Engineer: The target is the coenzyme Q-binding protein COQ10 START domain-containing protein from Euryarchaeota archaeon.

Target sequence: MIKNEDYIWEITRKVLINSHISKVWDIISSERHLENFHPFCKKNQIKVWDNDSHADSIEYYNNRILYRNFYNWFEGKGFDLTISDLEGNDSLVFWRLSESDKNTLLSITIKPYIYNKGSKLKNFIPYFAFIRPKLANYLYSVLMGLKHYSETDQTVVRDQFGRHSWFS

Starting minibinder: SLKEEIEKLEKKLKKRGDKIGKKYDDKYDELVEKQDSVPKAETDAIVDESDLAYIQNFIDFMKDLKKLIKKHQ

Modelled complex:
Amino acid sequence: MIKNEDYIWEITRKVLINSHISKVWDIISSERHLENFHPFCKKNQIKVWDNDSHADSIEYYNNRILYRNFYNWFEGKGFDLTISDLEGNDSLVFWRLSESDKNTLLSITIKPYIYNKGSKLKNFIPYFAFIRPKLANYLYSVLMGLKHYSETDQTVVRDQFGRHSWFS
Amino acid sequence: SLKEEIEKLEKKLKKRGDKIGKKYDDKYDELVEKQDSVPKAETDAIVDESDLAYIQNFIDFMKDLKKLIKKHQ
Repeated sequence: MIKNEDYIWEITRKVLINSHISKVWDIISSERHLENFHPFCKKNQIKVWDNDSHADSIEYYNNRILYRNFYNWFEGKGFDLTISDLEGNDSLVFWRLSESDKNTLLSITIKPYIYNKGSKLKNFIPYFAFIRPKLANYLYSVLMGLKHYSETDQTVVRDQFGRHSWFS
Repeated sequence: SLKEEIEKLEKKLKKRGDKIGKKYDDKYDELVEKQDSVPKAETDAIVDESDLAYIQNFIDFMKDLKKLIKKHQ
């Protein structure tokens, strides 16, 4: 059972993609899509990917592996997922698409598990001094990768939009 | 009471934090929506400014809390 209210803070980043929303949706709803545009993704392995269920894993270039479980699927509009390590630590991730004229506005929201549950006072400095800036940098790279791939059909290369201390 | 005054300070910390979040999220969104290419240095600057603002808000809260505790000695 996912308890959204257990997470104190979230971070959202957006990107304007000069591509039609149907194309962007086709990209992010496809099997192994992270291998096309995610600059830190070494391997995107499918666990299940059918009309009723979506789950996969992402292996980063530093060999860290996280597991995605998609628990809400909004055809053509986005999805909600957990991203988890093997210790049962779940972060929440929300992808959303909307039209912007003939283009696509895509957002990703993250509610991380670390320094983000329980006491706001104990978590405040670690979250805002370390977690939030790292997530902002991560989302920048991922969103720029998706923009690049969607607009050019060119696969994003490793670290194309900067290195990241957690994943590179 | 002291407890009620501390709760007021905690609410002020949250309210200012929400305002900071909105301000810098709006700045980031404006940058991304108006440019075909968003330079990493510009987004990094917004993140750095927002983080400093959040930290300053917490410092101000701790200063006010210290004054409040001394006032009730």

All structures and binding effects here are computed, not measured.

Are p.Asp29Thr and p.Asp36Lys together likely to make the binder stickier toward the target?

Analyst: No, likely less sticky. In the parent sequence, Asp29 on helix 1 forms a salt bridge with target Lys14, while Asp36 in the loop hydrogen-bonds to target Asn18 and, through a backbone bond, Lys147. The mutant has no reliable placement, and the two mutations' effects cannot be separated.

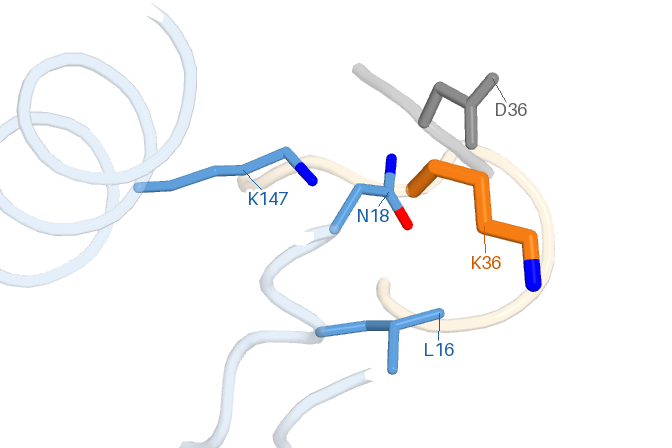
Binder p.Asp36Lys, overlaid on the parent pose near target Leu16, Asn18 and Lys147, with the old side chain gray, the new one orange and target residues blue. Only one of the repeated predictions is pictured each time, with dashes for its possible hydrogen bonds; the discussion ignores those that don't recur across predictions.

Engineer: Do p.Leu13Met and p.Asp25Trp confer improved recognition of the target?

Analyst: No, predicted recognition worsens. On binder helix 1, Leu13 has no consistent target contact and Asp25 only grazes target Arg13. The mutant's binding mode is uncertain, and those sparse contacts do not explain the decline.

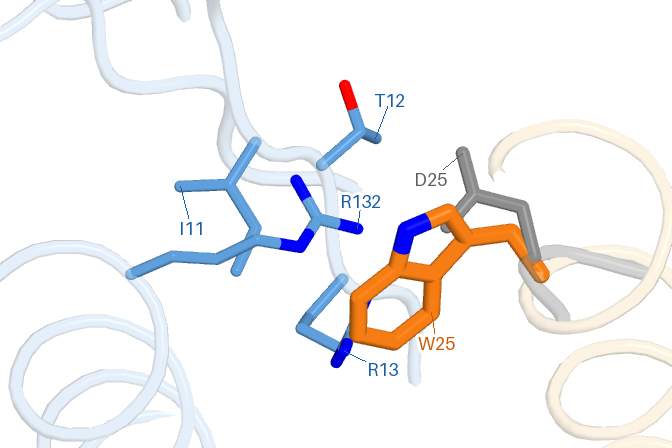
Binder p.Asp25Trp, overlaid on the parent pose near target Ile11, Thr12, Arg13 and Arg132.

Engineer: Is p.Tyr54Trp a gain-of-affinity substitution?

Analyst: No, it reduces predicted affinity. Tyr54 on binder helix 2 rests against target Phe124 and Phe128. Tryptophan's larger ring may fit poorly there, though no dependable pose confirms this.

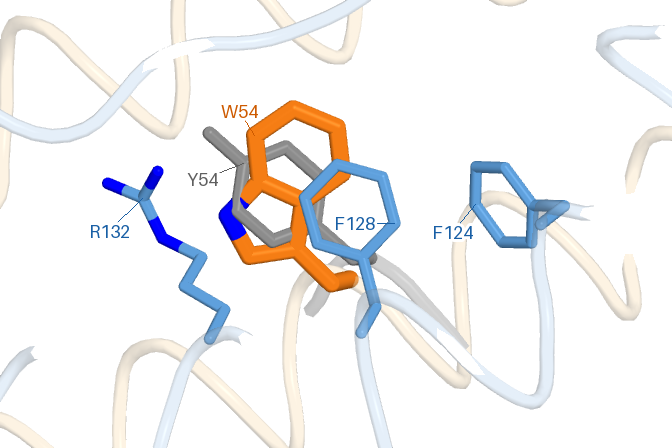
Binder p.Tyr54Trp with target Phe124, Phe128 and Arg132.

Engineer: Is p.Thr43Arg likely to make the binder stickier?

Analyst: No, likely less sticky. Thr43 on binder helix 2 just brushes target Tyr140. A long, charged arginine may be hard to accommodate beside that ring, but its contacts are unresolved.

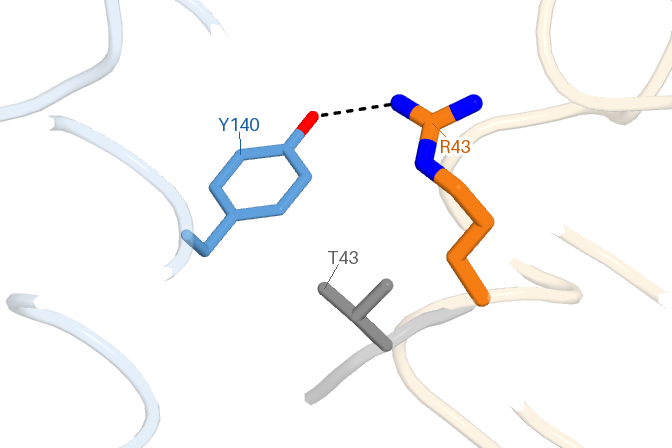
Binder p.Thr43Arg with target Tyr140.

Engineer: Do p.Leu13Ile and p.Asp29Glu improve recognition?

Analyst: No, recognition is predicted to worsen. Glutamate keeps the charge that pairs binder Asp29 with target Lys14 but reaches farther, while branched isoleucine suits a helix less well than leucine. Either could matter, and the mutant cannot be placed with confidence.

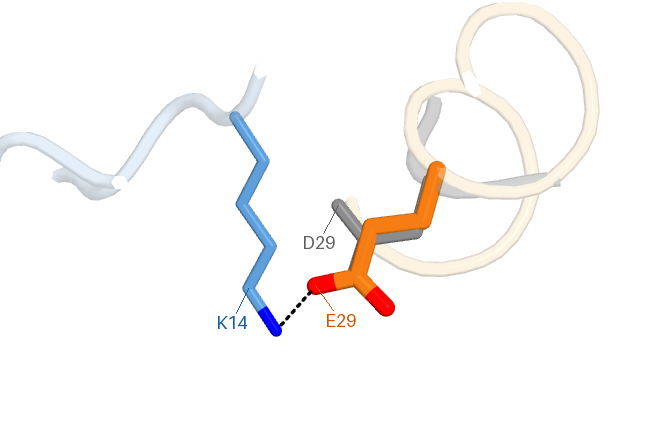
Binder p.Asp29Glu with target Lys14.

Engineer: Is p.Asp29Asn alone a gain-of-affinity substitution?

Analyst: No, computed affinity falls. Asparagine is about the size of aspartate but neutral, so it cannot form the salt bridge to target Lys14. No trustworthy pose emerges, but the result suggests that this charge matters.

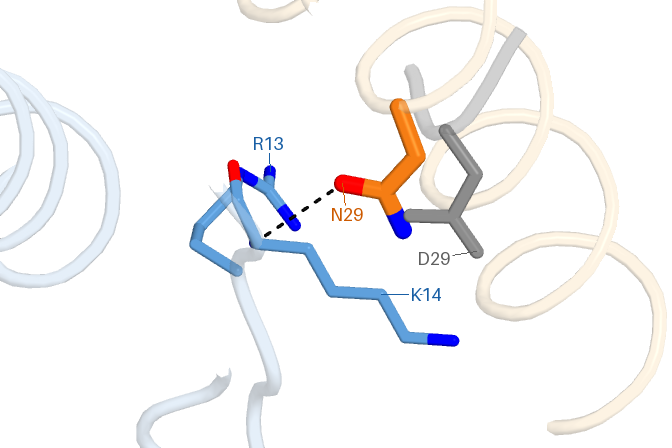
Binder p.Asp29Asn with target Arg13 and Lys14.

Engineer: Is p.Phe58Glu likely to make the binder stickier?

Analyst: No, likely less sticky. Phe58 on binder helix 2 lies against target Leu121 and Phe124. The new contacts are uncertain, but a carboxylate would presumably give up water with little in return on that hydrophobic patch.

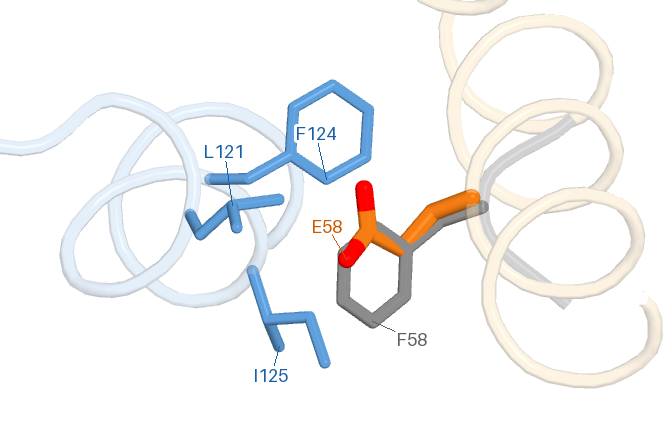
Binder p.Phe58Glu with target Leu121, Phe124 and Ile125.

Engineer: Does p.Thr43His confer improved recognition?

Analyst: Yes, predicted recognition improves greatly, and this mutant becomes the parent sequence. Where threonine hardly reached target Tyr140, histidine sits against target Ala136 and Tyr140 and hydrogen-bonds to target Arg13. Since arginine fared worse, the benefit probably comes from a compact, polar ring rather than size alone.

Elsewhere, binder Asp36 gains a salt bridge to target Lys147 but approaches the like-charged target Glu151, and binder Ile55 meets target Phe128. Binder Asp29 and Val32 lose their packing against target Lys14, as does binder Tyr54 against target Phe124.

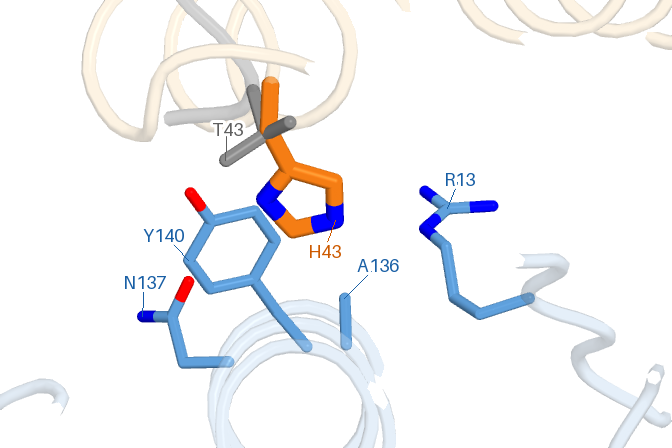
Binder p.Thr43His with target Arg13, Ala136, Asn137 and Tyr140.

Engineer: Are p.Asp51Pro and p.Phe58Ile a gain-of-affinity pair?

Analyst: No, they sharply reduce predicted affinity. Asp51 on binder helix 2 forms a salt bridge with target Arg132 and touches target Pro133, whereas proline meets only target Ala129. Binder Phe58 covers target Leu121, Phe124 and Ile125, whereas isoleucine reaches only Ile125. Other contacts shift too: target Arg132 loses a hydrogen bond with binder Ser50 and gains a salt bridge with binder Asp25. Proline may distort the helix and isoleucine may cover too little surface, but neither mutation is isolated.

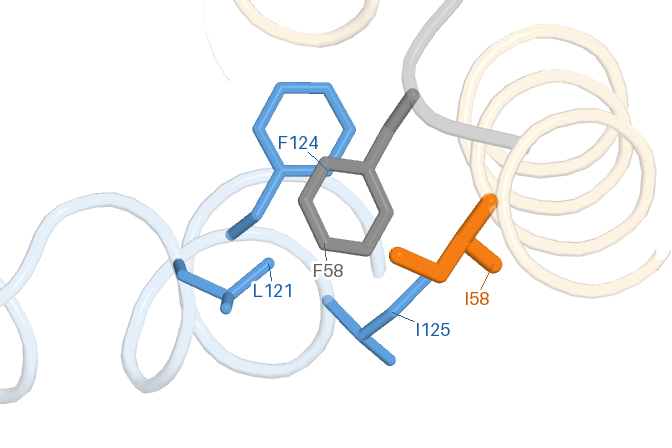
Binder p.Phe58Ile with target Leu121, Phe124 and Ile125.

Engineer: Is p.Asp51Arg likely to make the binder stickier?

Analyst: Yes, likely stickier, and it joins His43 in the parent sequence. Arginine gives up the salt bridge to target Arg132, stays against target Pro133, and both touches target Ala129 and hydrogen-bonds to its backbone. Target Arg132 now pairs with binder Asp25, so the longer side chain plausibly adds an anchor without leaving that charge unpartnered.

Packing returns between binder Asp29 and target Lys14, and between binder Tyr54 and target Phe124. In exchange, binder Val47, Ser50 and Ile55 lose contacts with target Ala136, Arg132 and Phe128, respectively.

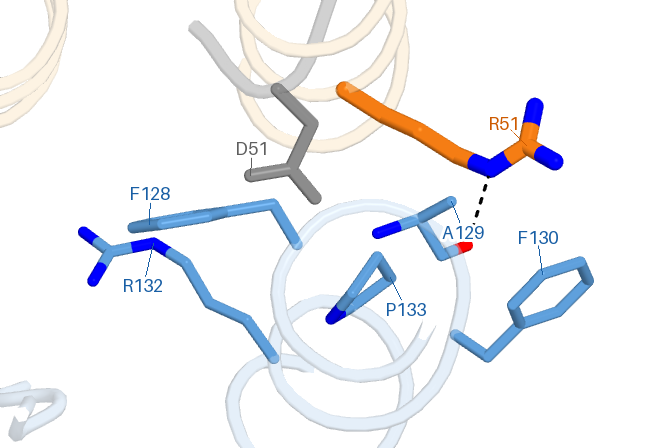
Binder p.Asp51Arg with target Phe128, Ala129, Phe130, Arg132 and Pro133.

Engineer: Does p.Gly21Glu confer improved recognition?

Analyst: No, predicted recognition is essentially unaffected, so the parent sequence stays. Gly21 on binder helix 1 has no stable target contact, and glutamate only skims target Arg132. Opposite charges apparently add little when they meet so lightly.

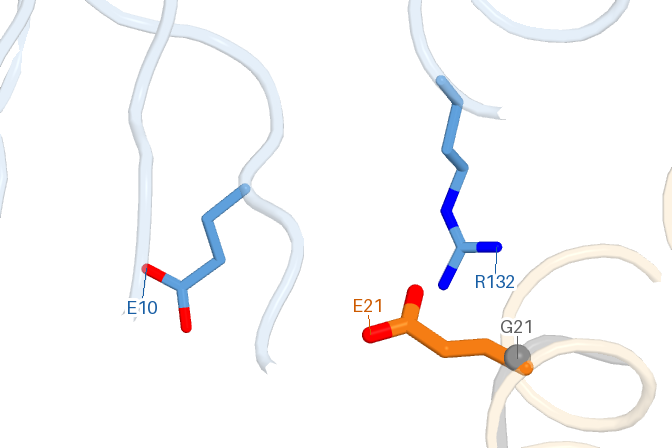
Binder p.Gly21Glu with target Glu10 and Arg132.

Engineer: Are p.Lys14Phe and p.Asp36Gly a gain-of-affinity pair?

Analyst: Yes, predicted affinity improves, and both enter the parent sequence. The binder's own Lys14, on helix 1, scarcely meets target Lys120, while phenylalanine nestles against target Lys120, Leu121 and Phe124. In the binder loop, glycine gives up aspartate's bonds to target Asn18 and Lys147, removes the like charge near target Glu151, and forms a backbone-to-backbone hydrogen bond with target Leu16. Hydrophobic coverage, reduced repulsion and loop flexibility could all help, so neither mutation gets sole credit.

Meanwhile, binder His43 switches its hydrogen bond from target Arg13 to Asn137, and binder Asp25 gains a salt bridge to target Arg13. Target Lys14 loses its contacts with binder Tyr28 but regains binder Val32.

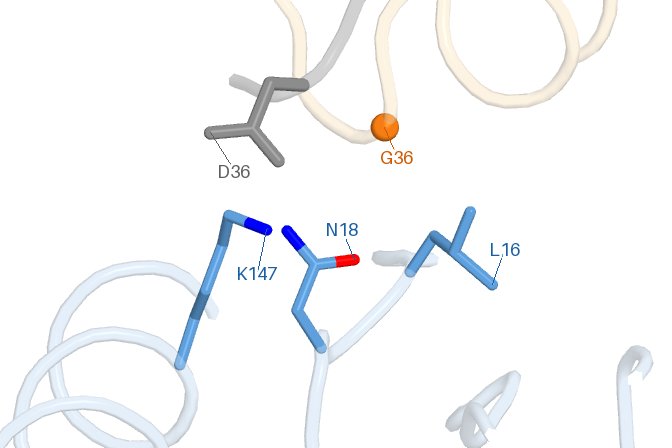
Binder p.Asp36Gly with target Leu16, Asn18 and Lys147.

Engineer: Is p.Tyr54Leu likely to make the binder stickier?

Analyst: No, likely unchanged, and it is not kept. Leucine retains tyrosine's contact with target Phe128 but misses target Phe124. An aromatic ring seems dispensable here, while tryptophan's result in the starting sequence suggests a limit on bulk.

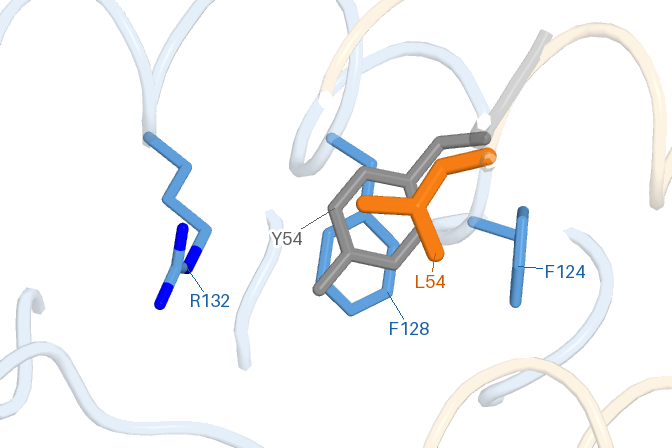
Binder p.Tyr54Leu with target Phe124, Phe128 and Arg132.

Engineer: Does p.Tyr28Gln confer improved recognition?

Analyst: No, modelled recognition is about the same, so Tyr28 stays on binder helix 1. Either side chain lies against target Arg13, suggesting that this contact needs no ring. The backbone hydrogen bonds linking binder Val38 and Lys40 to target Tyr140 disappear without an evident net cost.

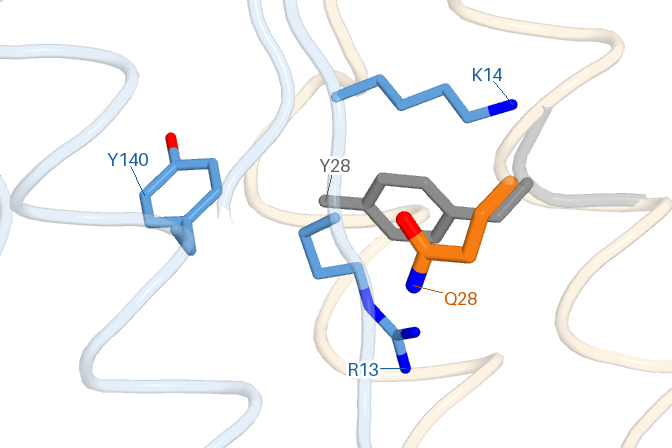
Binder p.Tyr28Gln with target Arg13, Lys14 and Tyr140.

Engineer: Is p.Arg51Trp a gain-of-affinity substitution?

Analyst: No, predicted affinity is about unchanged, and the parent sequence keeps Arg51. Tryptophan preserves the packing and backbone hydrogen bond at target Ala129 but leaves target Pro133. Binder Tyr54 and Ile55 also lose contact with target Phe124 and Ala129, respectively. Reaching Ala129 with a hydrogen-bond donor, which aspartate and proline lack, may matter more than positive charge.

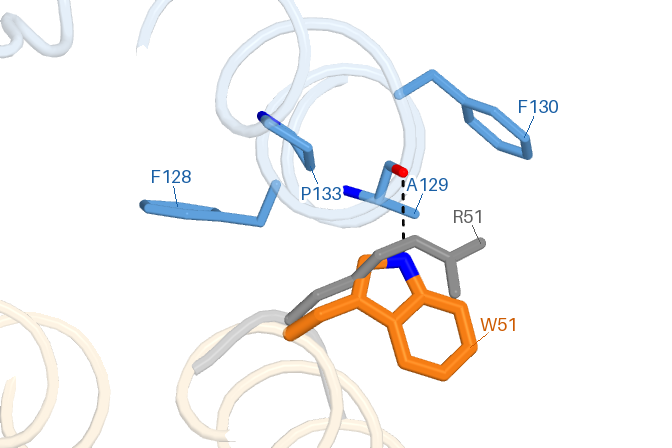
Binder p.Arg51Trp with target Phe128, Ala129, Phe130 and Pro133.

Engineer: Which sequence ranks best overall?

Analyst: The one carrying p.Lys14Phe, p.Asp36Gly, p.Thr43His and p.Asp51Arg. It ranks far above the start, with a confidently predicted interface.

Final sequence: SLKEEIEKLEKKLFKRGDKIGKKYDDKYDELVEKQGSVPKAEHDAIVDESRLAYIQNFIDFMKDLKKLIKKHQ

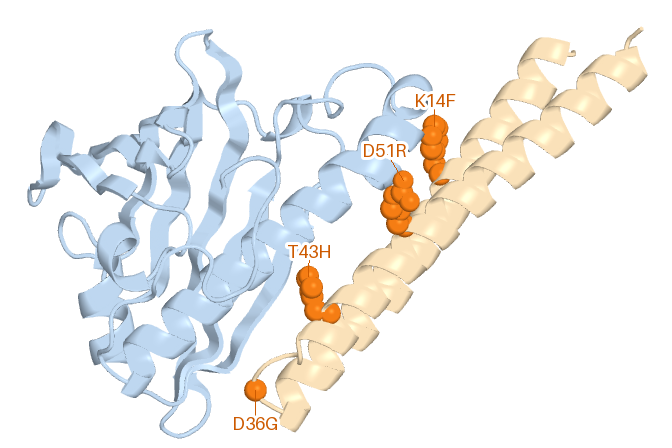
The final complex, with the target pale blue, the binder pale orange and side chains that differ from the start as orange spheres.

Engineer: What does this target want from a binder?

Analyst: The predictions most clearly favor histidine at binder position 43, against target Ala136, Asn137 and Tyr140, and a large hydrogen-bond donor at 51 that reaches the backbone of target Ala129. They also favor hydrophobic cover over target Leu121, Phe124, Ile125 and Phe128, supplied by binder residues including Phe14, Tyr54, Phe58 and Phe61. Binder Asp25 pairs with target Arg13 and Arg132, and binder Asp29 with target Lys14. Binder Gly36 meets the target backbone, though it and Phe14 are supported only as a pair.

The binder appears to tolerate glutamate at 21, glutamine at 28 and leucine at 54. The predictions argue against neutralizing position 29, or placing arginine at 43, tryptophan at 54 or glutamate at 58, and strongly against combining proline at 51 with isoleucine at 58.